The binder covers two adjoining surfaces of bacterial glycerol-3-phosphate cytidylyltransferase: the largely hydrophobic face of a helix near the C-terminus, and a pocket lined with aromatic residues, histidines and lysines. In the starting design, a 70-residue minibinder, two helices lay along the first surface while the loop between them reached into the second.

Target sequence: MKKVITYGTFDLFHVGHIRLLKRLKSLGDYLIVAISTDDFNSLKGKKSFFSFAERKEIVESCKYVDLVIAENNWEQKRHDILNNQVNILGMGNDWSGKFDSLNDICEVIYLDRTESISSTQIKKELAIITPEKLAEIEYSVNNIFNVIRSLSGVNK

Starting binder: SAIIRYLEGAKRYLEESFTELTIADPLDPDDFDPPDDPGDTEADRRRRTLRRVIEAIAFVEALLERYEAQ

This is the structural model for those sequences.
């Protein structure tokens, strides 16, 4: 039995996720998906739309997924791979090369994203906040912090 | 007072920004877990900015209590 593992948040599950999980499953016989807990996402500076329990329930319902486990920290990947006897770590190509240190215990494979379901294209269609608007908010928040720190006496 | 008016205006702006940051990006472009040194993505910038907005709201609320109690 050839076991594959992948790690991610898997928020707002869509057809792009399904295609990715199908590709990962095709690398072996058994697909394990490790989903970041809400606490771990907070540590990474992320906030998901769905809770960990909701994301787990959704991903477990995908027919290509055989097991869902929790990811609580950056360090557990080696432990998970060894304890579950995993043969392949599959990650998105955005992180190409970044997990190569795990090649001593399994094969590391990086997968390309599907161009037809890119995050950029979806953002355009959903009228998601633009980089220019984000920069305006960043600038304003910095200015507000400078003022409120001065009012509290922290900037003395 | 001018300080209270500023703080009330800042709170309003921050609350509007919170709404825009949470509704405007329901999709997470970084589905895969980042490495220890991932670099800075647009999604990471949005989440970091959202965290800072939340922190600023809490700070402004605490200052409003202090200045209104005077």
């Amino acid at each position: 039995m050839k076991k594959v593992i992948t790690y991610g948040t898997f928020d707002l599950f869509h057809v792009g996720h399904i295609r990715l999980l199908k590709r990962l499953k095709s690398l072996g016989d058994y697909l394990i998906v490790a989903i970041s807990t809400d606490d771990f996402n907070s540590l990474k500076g992320k906030k998901s739309f769905f809770s960990f329990a909701e994301r787990k329930e959704i991903v477990e319902s995908c027919k290509y997924v055989d097991l869902v486990i929790a990811e609580n920290n950056w360090e557990q990947k080696r432990h998970d791979i060894l304890n579950n006897q995993v043969n392949i770590l599959g990650m998105g190509n955005d992180w190409s090369g970044k997990f190569d240190s795990l090649n001593d215990i399994c094969e590391v494979i990086y997968l390309d994203r599907t161009e037809s379901i890119s995050s950029t294209q979806i953002k355009k269609e959903l009228a998601i906040i633009t980089p220019e608007k984000l920069a305006e908010i960043e600038y304003s928040v910095n200015n507000i912090f400078n003022v409120i720190r001065s009012l509290s006496g922290v900037n003395k | 007072s001018a300080i209270i008016r500023y703080l009330e205006g800042a709170k309003r702006y921050l609350e509007e920004s919170f709404t825009e940051l949470t509704i405007a990006d329901p999709l997470d472009p970084d589905d895969f877990d980042p490495p220890d040194d991932p670099g800075d993505t647009e999604a990471d910038r949005r989440r970091r900015t959202l965290r800072r907005v939340i922190e600023a709201i809490a700070f402004v609320e605490a200052l409003l209590e202090r200045y209104e109690a005077q």

Every structure and every effect on binding described here was computed, with no experimental measurement behind it. Each variant was built on and compared with the best design so far, called the template, which was initially the starting binder. All mutations are in the binder.

## Variant 1: Pro34Glu and Phe59Trp

Pro34Glu with Phe59Trp left predicted affinity about the same, and the template was kept. In the binder's loop, Glu34 retained proline's contacts with target Lys44 and Trp95 and added salt bridges to target Lys44 and Lys46. On the second helix, Trp59 still lay against target Ile148 and Arg149 but lost Ser152. The new charge pairs may have done little more than repay the cost of shedding water.

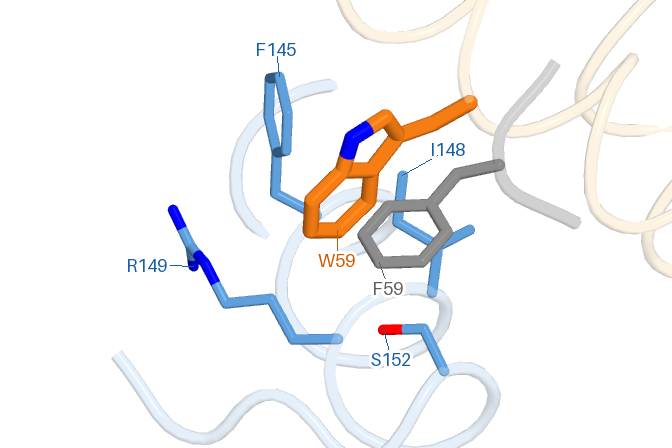
Phe59Trp beside target Phe145, Ile148, Arg149 and Ser152, with the old side chain in gray, the new one in orange and the target residues in blue. In every panel, a dashed line is a polar contact in that particular model; the text goes by what most predictions agree on, which may be fewer bonds.

## Variant 2: Leu14Phe and Leu50Arg

The variant carrying Leu14Phe and Leu50Arg underperformed in silico and was set aside. Binder Leu14, on the first helix, had rested against target Ile144, while Leu50, on the second, had no consistent partner. The variant could not be placed reliably on the target, so crowding by the phenyl ring is only a possibility.

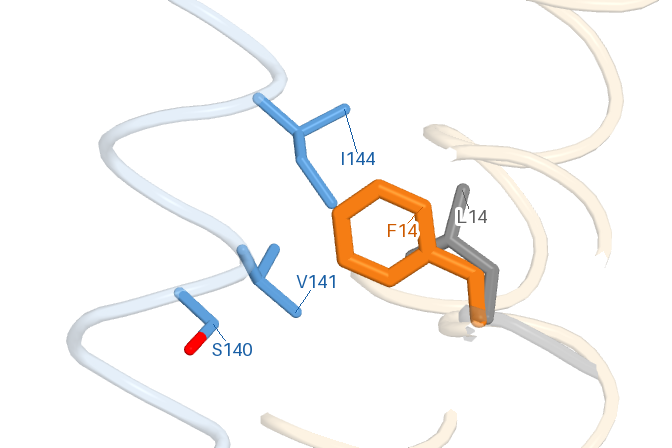
Leu14Phe superimposed on the template's pose, near target Ser140, Val141 and Ile144.

## Variant 3: Leu7Ile and Pro26Ile

Together, Leu7Ile and Pro26Ile were predicted to be harmful, and neither was kept. In the template's first helix, Leu7 touched target Leu151, and Pro26 touched target Leu12 and Ile128. No dependable complex emerged. Isoleucine branches close to the backbone, which might have fitted poorly at either site.

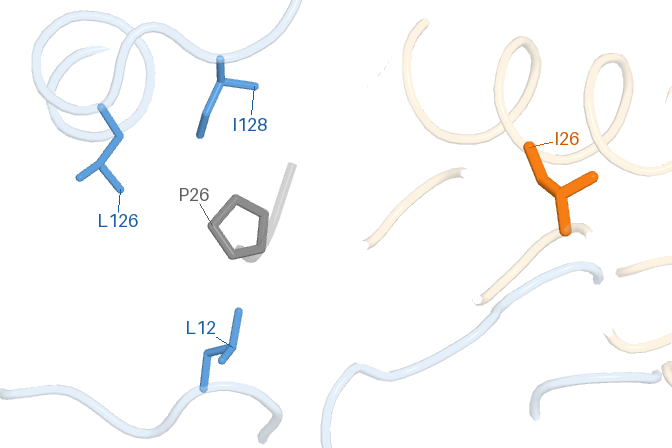
Pro26Ile overlaid on the template's pose, with target Leu12, Leu126 and Ile128.

## Variant 4: Pro26Ala and Phe59Gln

With Pro26Ala and Phe59Gln, the modelled interaction became much stronger, and this variant became the template. Binder Ala26 sat against target Asp11, Leu12 and Phe49, and nearby binder Thr22 and Ile23 also reached Phe49. Gln59 kept only target Ile148 among the phenylalanine's partners. A small, helix-friendly residue at position 26 plausibly let the end of the first helix settle against the target, although neither mutation was tested alone.

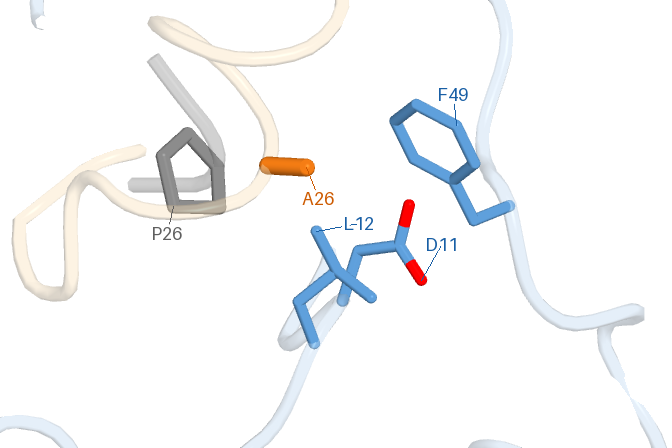
Pro26Ala among target Asp11, Leu12 and Phe49, with the earlier binder superimposed on the variant's pose.

## Variant 5: Leu21Asp and Ala56Leu

Predicted affinity was far lower after Leu21Asp and Ala56Leu, which were dropped. Binder Leu21 had contacted target Ile129 and Ile137, and binder Ala56 had faced target Phe145. A carboxylate among hydrophobic residues is usually costly, as is extra bulk in a close fit, but there was no trustworthy structure to support either explanation.

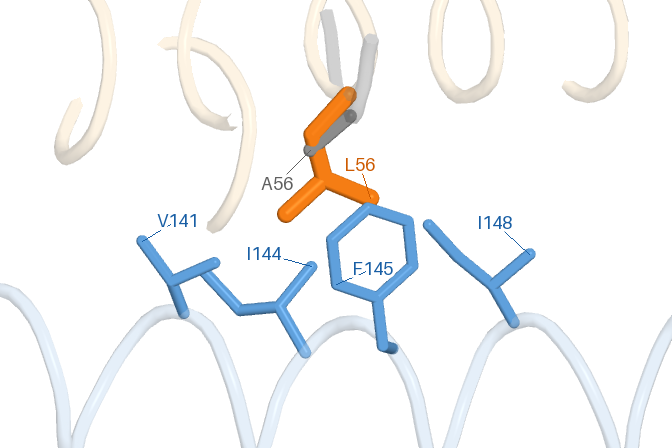
Ala56Leu placed on the template's pose, near target Val141, Ile144, Phe145 and Ile148.

## Variant 6: Ala10Leu and Pro34Trp

Ala10Leu and Pro34Trp made the modelled interaction much weaker, so the template stood. Binder Leu10 still met target Ile144, but Trp34 only grazed target Trp74, giving up proline's contacts with target Lys44 and Trp95. The binder shifted, and its Thr22 and Ile23 came away from target Phe49. Either enlarged side chain could have forced the move.

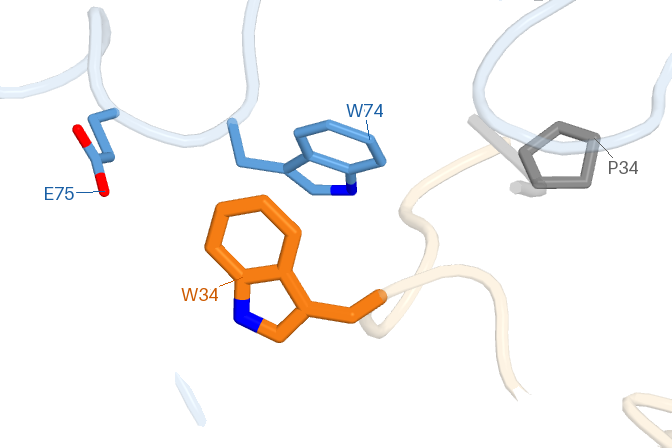
Pro34Trp near target Trp74 and Glu75, with the template overlaid on the variant's pose.

## Variant 7: Leu14Phe and Ser17Asn

Combining Leu14Phe with Ser17Asn gave a design that underperformed badly in silico and was discarded. The original residues had touched target Ile144 and Ile137, respectively, and the variant had no reliable binding geometry. Both pairings of Leu14Phe had fared poorly, which casts suspicion on the ring without proving it responsible.

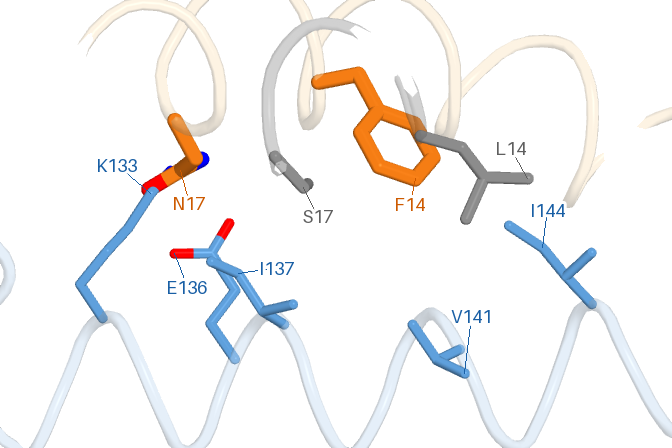
Leu14Phe and Ser17Asn superimposed on the template's pose, opposite target Lys133, Glu136, Ile137, Val141 and Ile144.

## Variant 8: Arg51Asp and Tyr67Val

Arg51Asp and Tyr67Val were predicted to be harmless but brought no advantage, leaving the template unchanged. Binder Arg51 had hydrogen-bonded to the backbone of target Lys44, which Asp51 merely brushed. Val67 lost the tyrosine's faint contact with target Leu151. Both second-helix positions appeared peripheral.

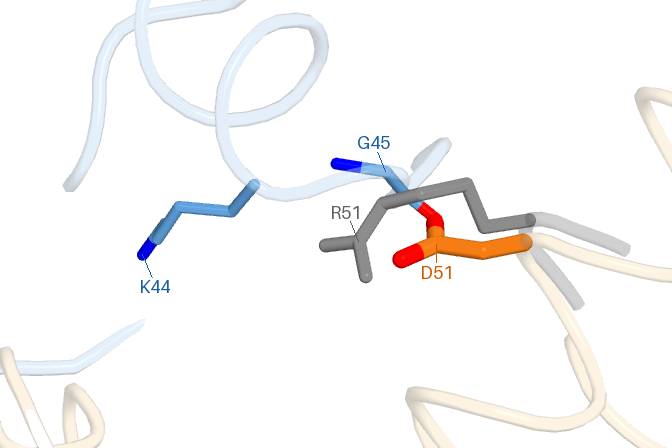
Arg51Asp next to target Lys44 and Gly45.

## Variant 9: Leu21Met and Pro29Ser

Leu21Met and Pro29Ser lowered predicted affinity and were not carried forward. Binder Met21 held on to target Ile137 but lost Ile129. In the loop, Pro29 had nestled against target His14, Gly16 and His17, whereas Ser29 found no lasting contact. Proline's ring may supply both a nonpolar surface and a restraint on the loop's shape.

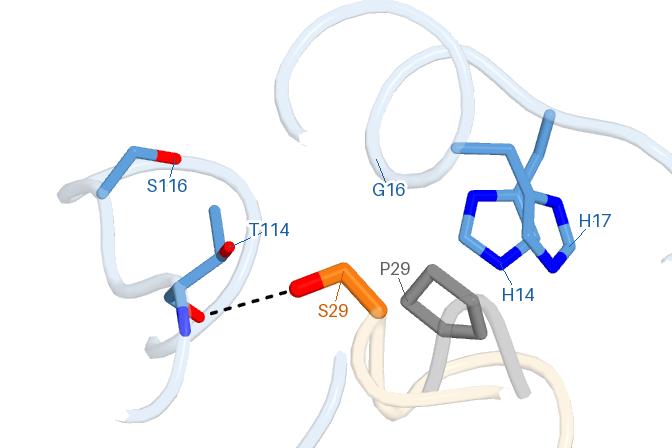
Pro29Ser with target His14, Gly16, His17, Thr114 and Ser116.

## Variant 10: Phe18Gln and Leu50Arg

The design with Phe18Gln and Leu50Arg outperformed the template in silico and replaced it. Binder Gln18 lay against target Lys47, which phenylalanine had hardly reached. Arg50 kept leucine's contact with target Lys46 and added a hydrogen bond to the backbone of Lys47. Long polar side chains seem to suit this target loop, even though arginine shares its positive charge. The gain came despite some lost packing, including that of binder Ala26 on target Phe49.

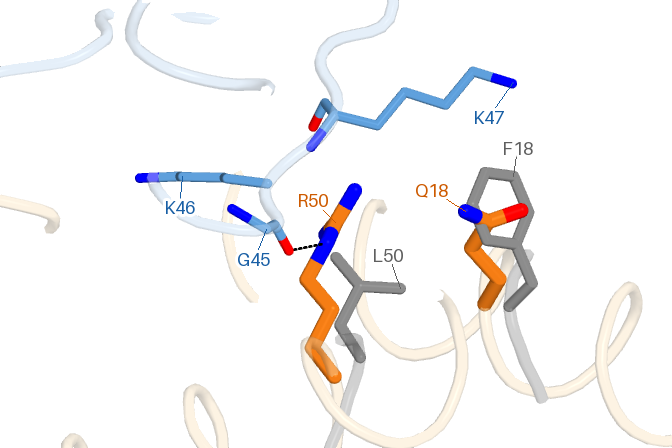
Leu50Arg and Phe18Gln around target Gly45, Lys46 and Lys47.

## Variant 11: Leu7Arg and Asp33Ala

Leu7Arg plus Asp33Ala was predicted to be very harmful and was rejected. Binder Leu7 had covered target Leu151, while Asp33 had formed salt bridges with target Lys44 and Lys77 and a backbone hydrogen bond with target Tyr7. The variant's placement was uncertain. Adding charge at a hydrophobic contact and removing it near lysines could each have contributed.

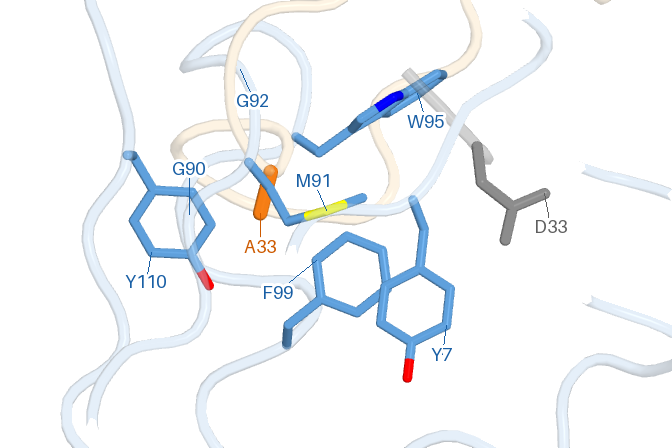
Asp33Ala overlaid on the template's pose, with target residues including Tyr7, Met91, Trp95 and Phe99.

## Variant 12: Asp30Tyr and Pro34Tyr

Predicted affinity was higher with Asp30Tyr and Pro34Tyr, and both entered the template. Binder Tyr30 gave up a salt bridge to target Arg113 but still lay against that residue, reached target Leu20 and Gly92, and hydrogen-bonded to target Arg23. Tyr34 met target Trp95, Lys98 and Phe99 and bonded to the Lys98 backbone. Binder Asp31 also gained a backbone hydrogen bond with target Thr9. Tyrosine probably suits this mixed pocket by offering both a broad ring and a polar tip.

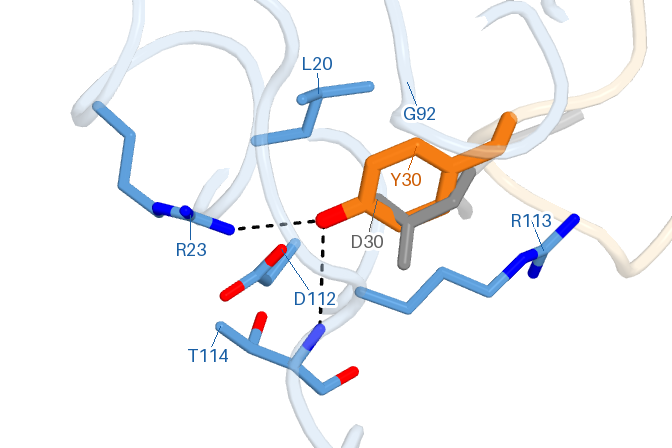
Asp30Tyr among target Leu20, Arg23, Gly92, Asp112, Arg113 and Thr114.

## Variant 13: Arg47Leu and Leu63Trp

The modelled interaction weakened with Arg47Leu and Leu63Trp, so neither was adopted. Binder Arg47 had formed a salt bridge with target Asp94 and leaned on Trp95, and leucine did neither. Trp63 preserved the contacts with target Ile148 and Leu151 and added Ser152. The lost arginine contacts are the more visible explanation, though a cost from tryptophan cannot be excluded.

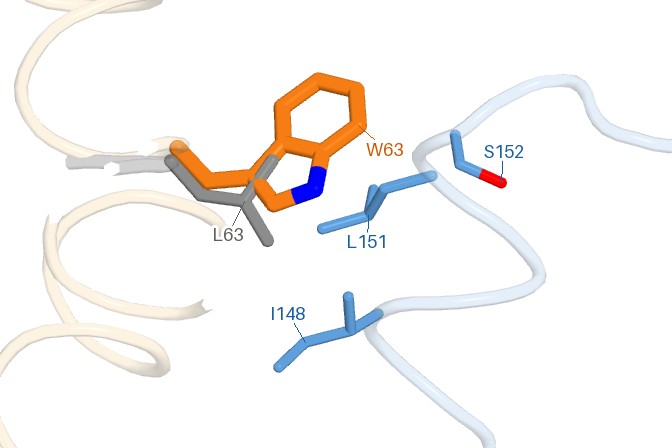
Leu63Trp against target Ile148, Leu151 and Ser152.

## Variant 14: Pro29Gln and Gln59Met

Pro29Gln and Gln59Met sharply lowered predicted affinity, and the template was retained. Binder Gln29 left proline's site on target His14, Gly16 and His17 and only skimmed target Lys47. Met59 added a contact with target Phe145, but the binder changed position and its Thr22 and Ile23 lost target Phe49. As with serine, removing the proline may have unseated the loop.

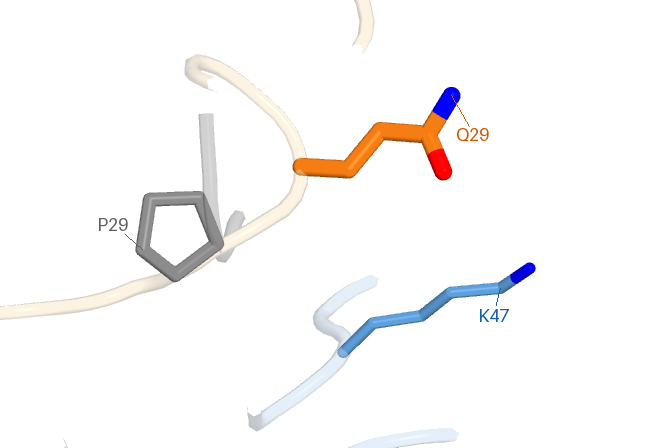
Pro29Gln near target Lys47, with the template superimposed on the variant's pose.

## Variant 15: Asp31Ser and Phe32Asn

Carrying Asp31Ser and Phe32Asn, this variant underperformed in silico and was not kept. Binder Asp31 had hydrogen-bonded to target Thr9 through both backbone and side chain and paired with target Lys46; serine made just a backbone hydrogen bond to Lys46. Binder Phe32 had filled a site formed by target Tyr7, Gly8, Lys77, Met91, Trp95 and Phe99. Asn32 retained only Trp95 and bonded to target Lys44, apparently a poor exchange.

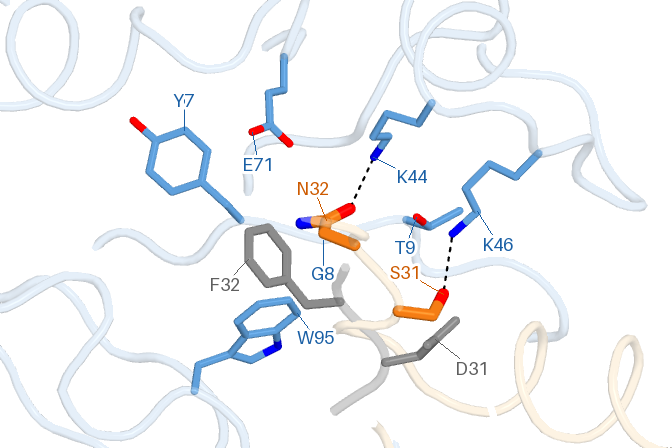
Phe32Asn and Asp31Ser with target Tyr7, Gly8, Thr9, Lys44, Lys46, Glu71 and Trp95.

## Variant 16: Asp31Asn and Arg50Leu

Asp31Asn and the reversion Arg50Leu greatly weakened the modelled interaction and were discarded. Although similar in size to aspartate, binder Asn31 lost the bonds to target Thr9 and the salt bridge with Lys46. Leu50 had no stable partner, whereas this template's Arg50 touched target Lys46 and bonded to the Gly45 backbone. Loosening two holds on the same target loop may explain the size of the drop.

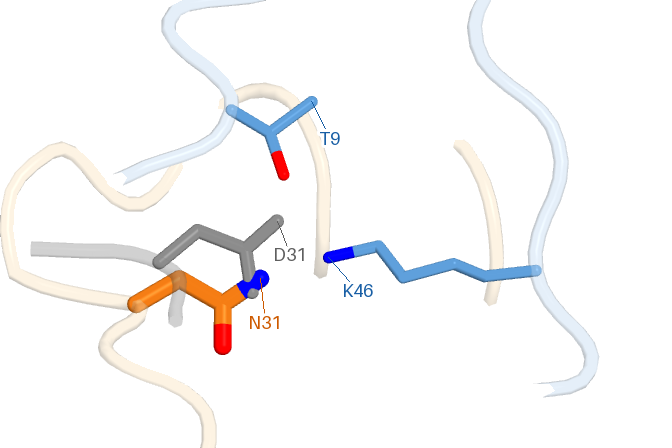
Asp31Asn beside target Thr9 and Lys46.

## Variant 17: Phe32Tyr and Ile54Gly

Predicted affinity was essentially unchanged by Phe32Tyr and Ile54Gly, and the template stayed. Binder Tyr32 remained against target Tyr7, Met91 and Trp95 and added hydrogen bonds to target Glu71 and Lys77. Gly54 lost isoleucine's contact with target Gly45, and binder Asp33 lost its salt bridge to target Lys44. The site evidently accepted either ring, and gains and losses may have cancelled.

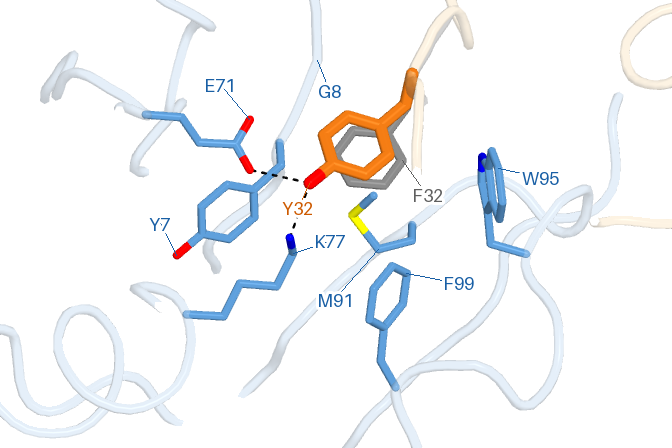
Phe32Tyr surrounded by target Tyr7, Gly8, Glu71, Lys77, Met91, Trp95 and Phe99.

## Variant 18: Pro29Ala and Arg50Leu

Pro29Ala with Arg50Leu was predicted to be strongly harmful and was not adopted. Binder Ala29 kept target Gly16 and His17 but lost His14. Leu50 scarcely reached target Gly45 and could not replace arginine's hydrogen bond. Both positions had also been altered in earlier underperforming variants, so the cost may have been shared.

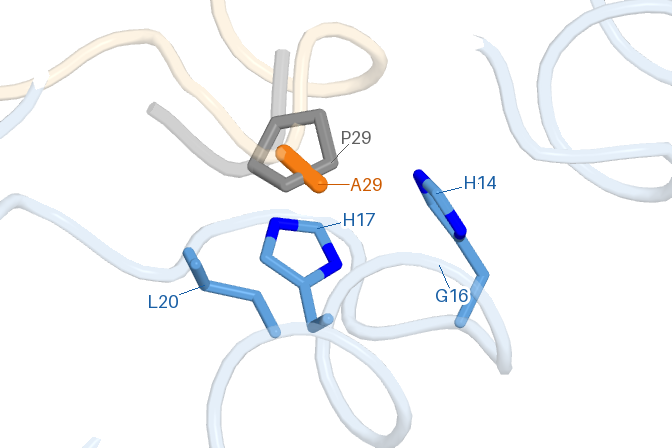
Pro29Ala with target His14, Gly16, His17 and Leu20.

## The best design and what the target wants

Variant 12 was the best overall, with a confidently modelled interface and far higher predicted affinity than the starting binder. It carried Phe18Gln, Pro26Ala, Asp30Tyr, Pro34Tyr, Leu50Arg and Phe59Gln.

Final sequence: SAIIRYLEGAKRYLEESQTELTIADALDPYDFDYPDDPGDTEADRRRRTRRRVIEAIAQVEALLERYEAQ

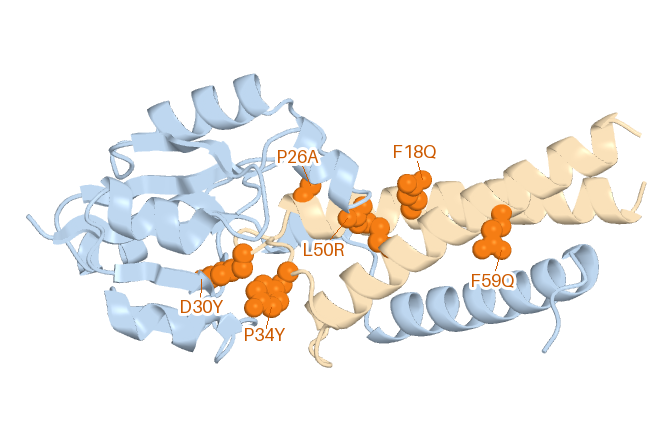
The whole final complex, with the target in pale blue, the binder in pale orange and the side chains that differ from the start as orange spheres.

Because mutations came in pairs, preferences at single positions remain inferences. Along the target's C-terminal helix and the approach to it, the predictions favor keeping a closely fitted nonpolar face: binder Leu7 and Leu63 on target Leu151, Ala10 and Leu14 on target Ile144, Ala56 on target Phe145, and Leu21 on target Ile129. They also favor a small residue at binder position 26, alongside Thr22 and Ile23 on target Phe49. Binder position 59 did not need a ring.

In the pocket, the predictions favor a binder loop with proline at 29, tyrosine at 30 and 34, aspartate at 31 and 33 near the target's lysines, and phenylalanine or tyrosine at 32. On the second helix, they favor arginine at 47 for target Asp94 and at 50 for the backbone around target Lys46.

The changes to avoid, by the same predictions, are extra bulk at binder positions 10, 14 and 56, charge at 7 and 21, tryptophan at 34, leucine at 47 or 50, and replacement of Pro29 or Asp31. New salt bridges or hydrogen bonds did not guarantee higher predicted affinity, so each should be weighed against the contacts lost elsewhere.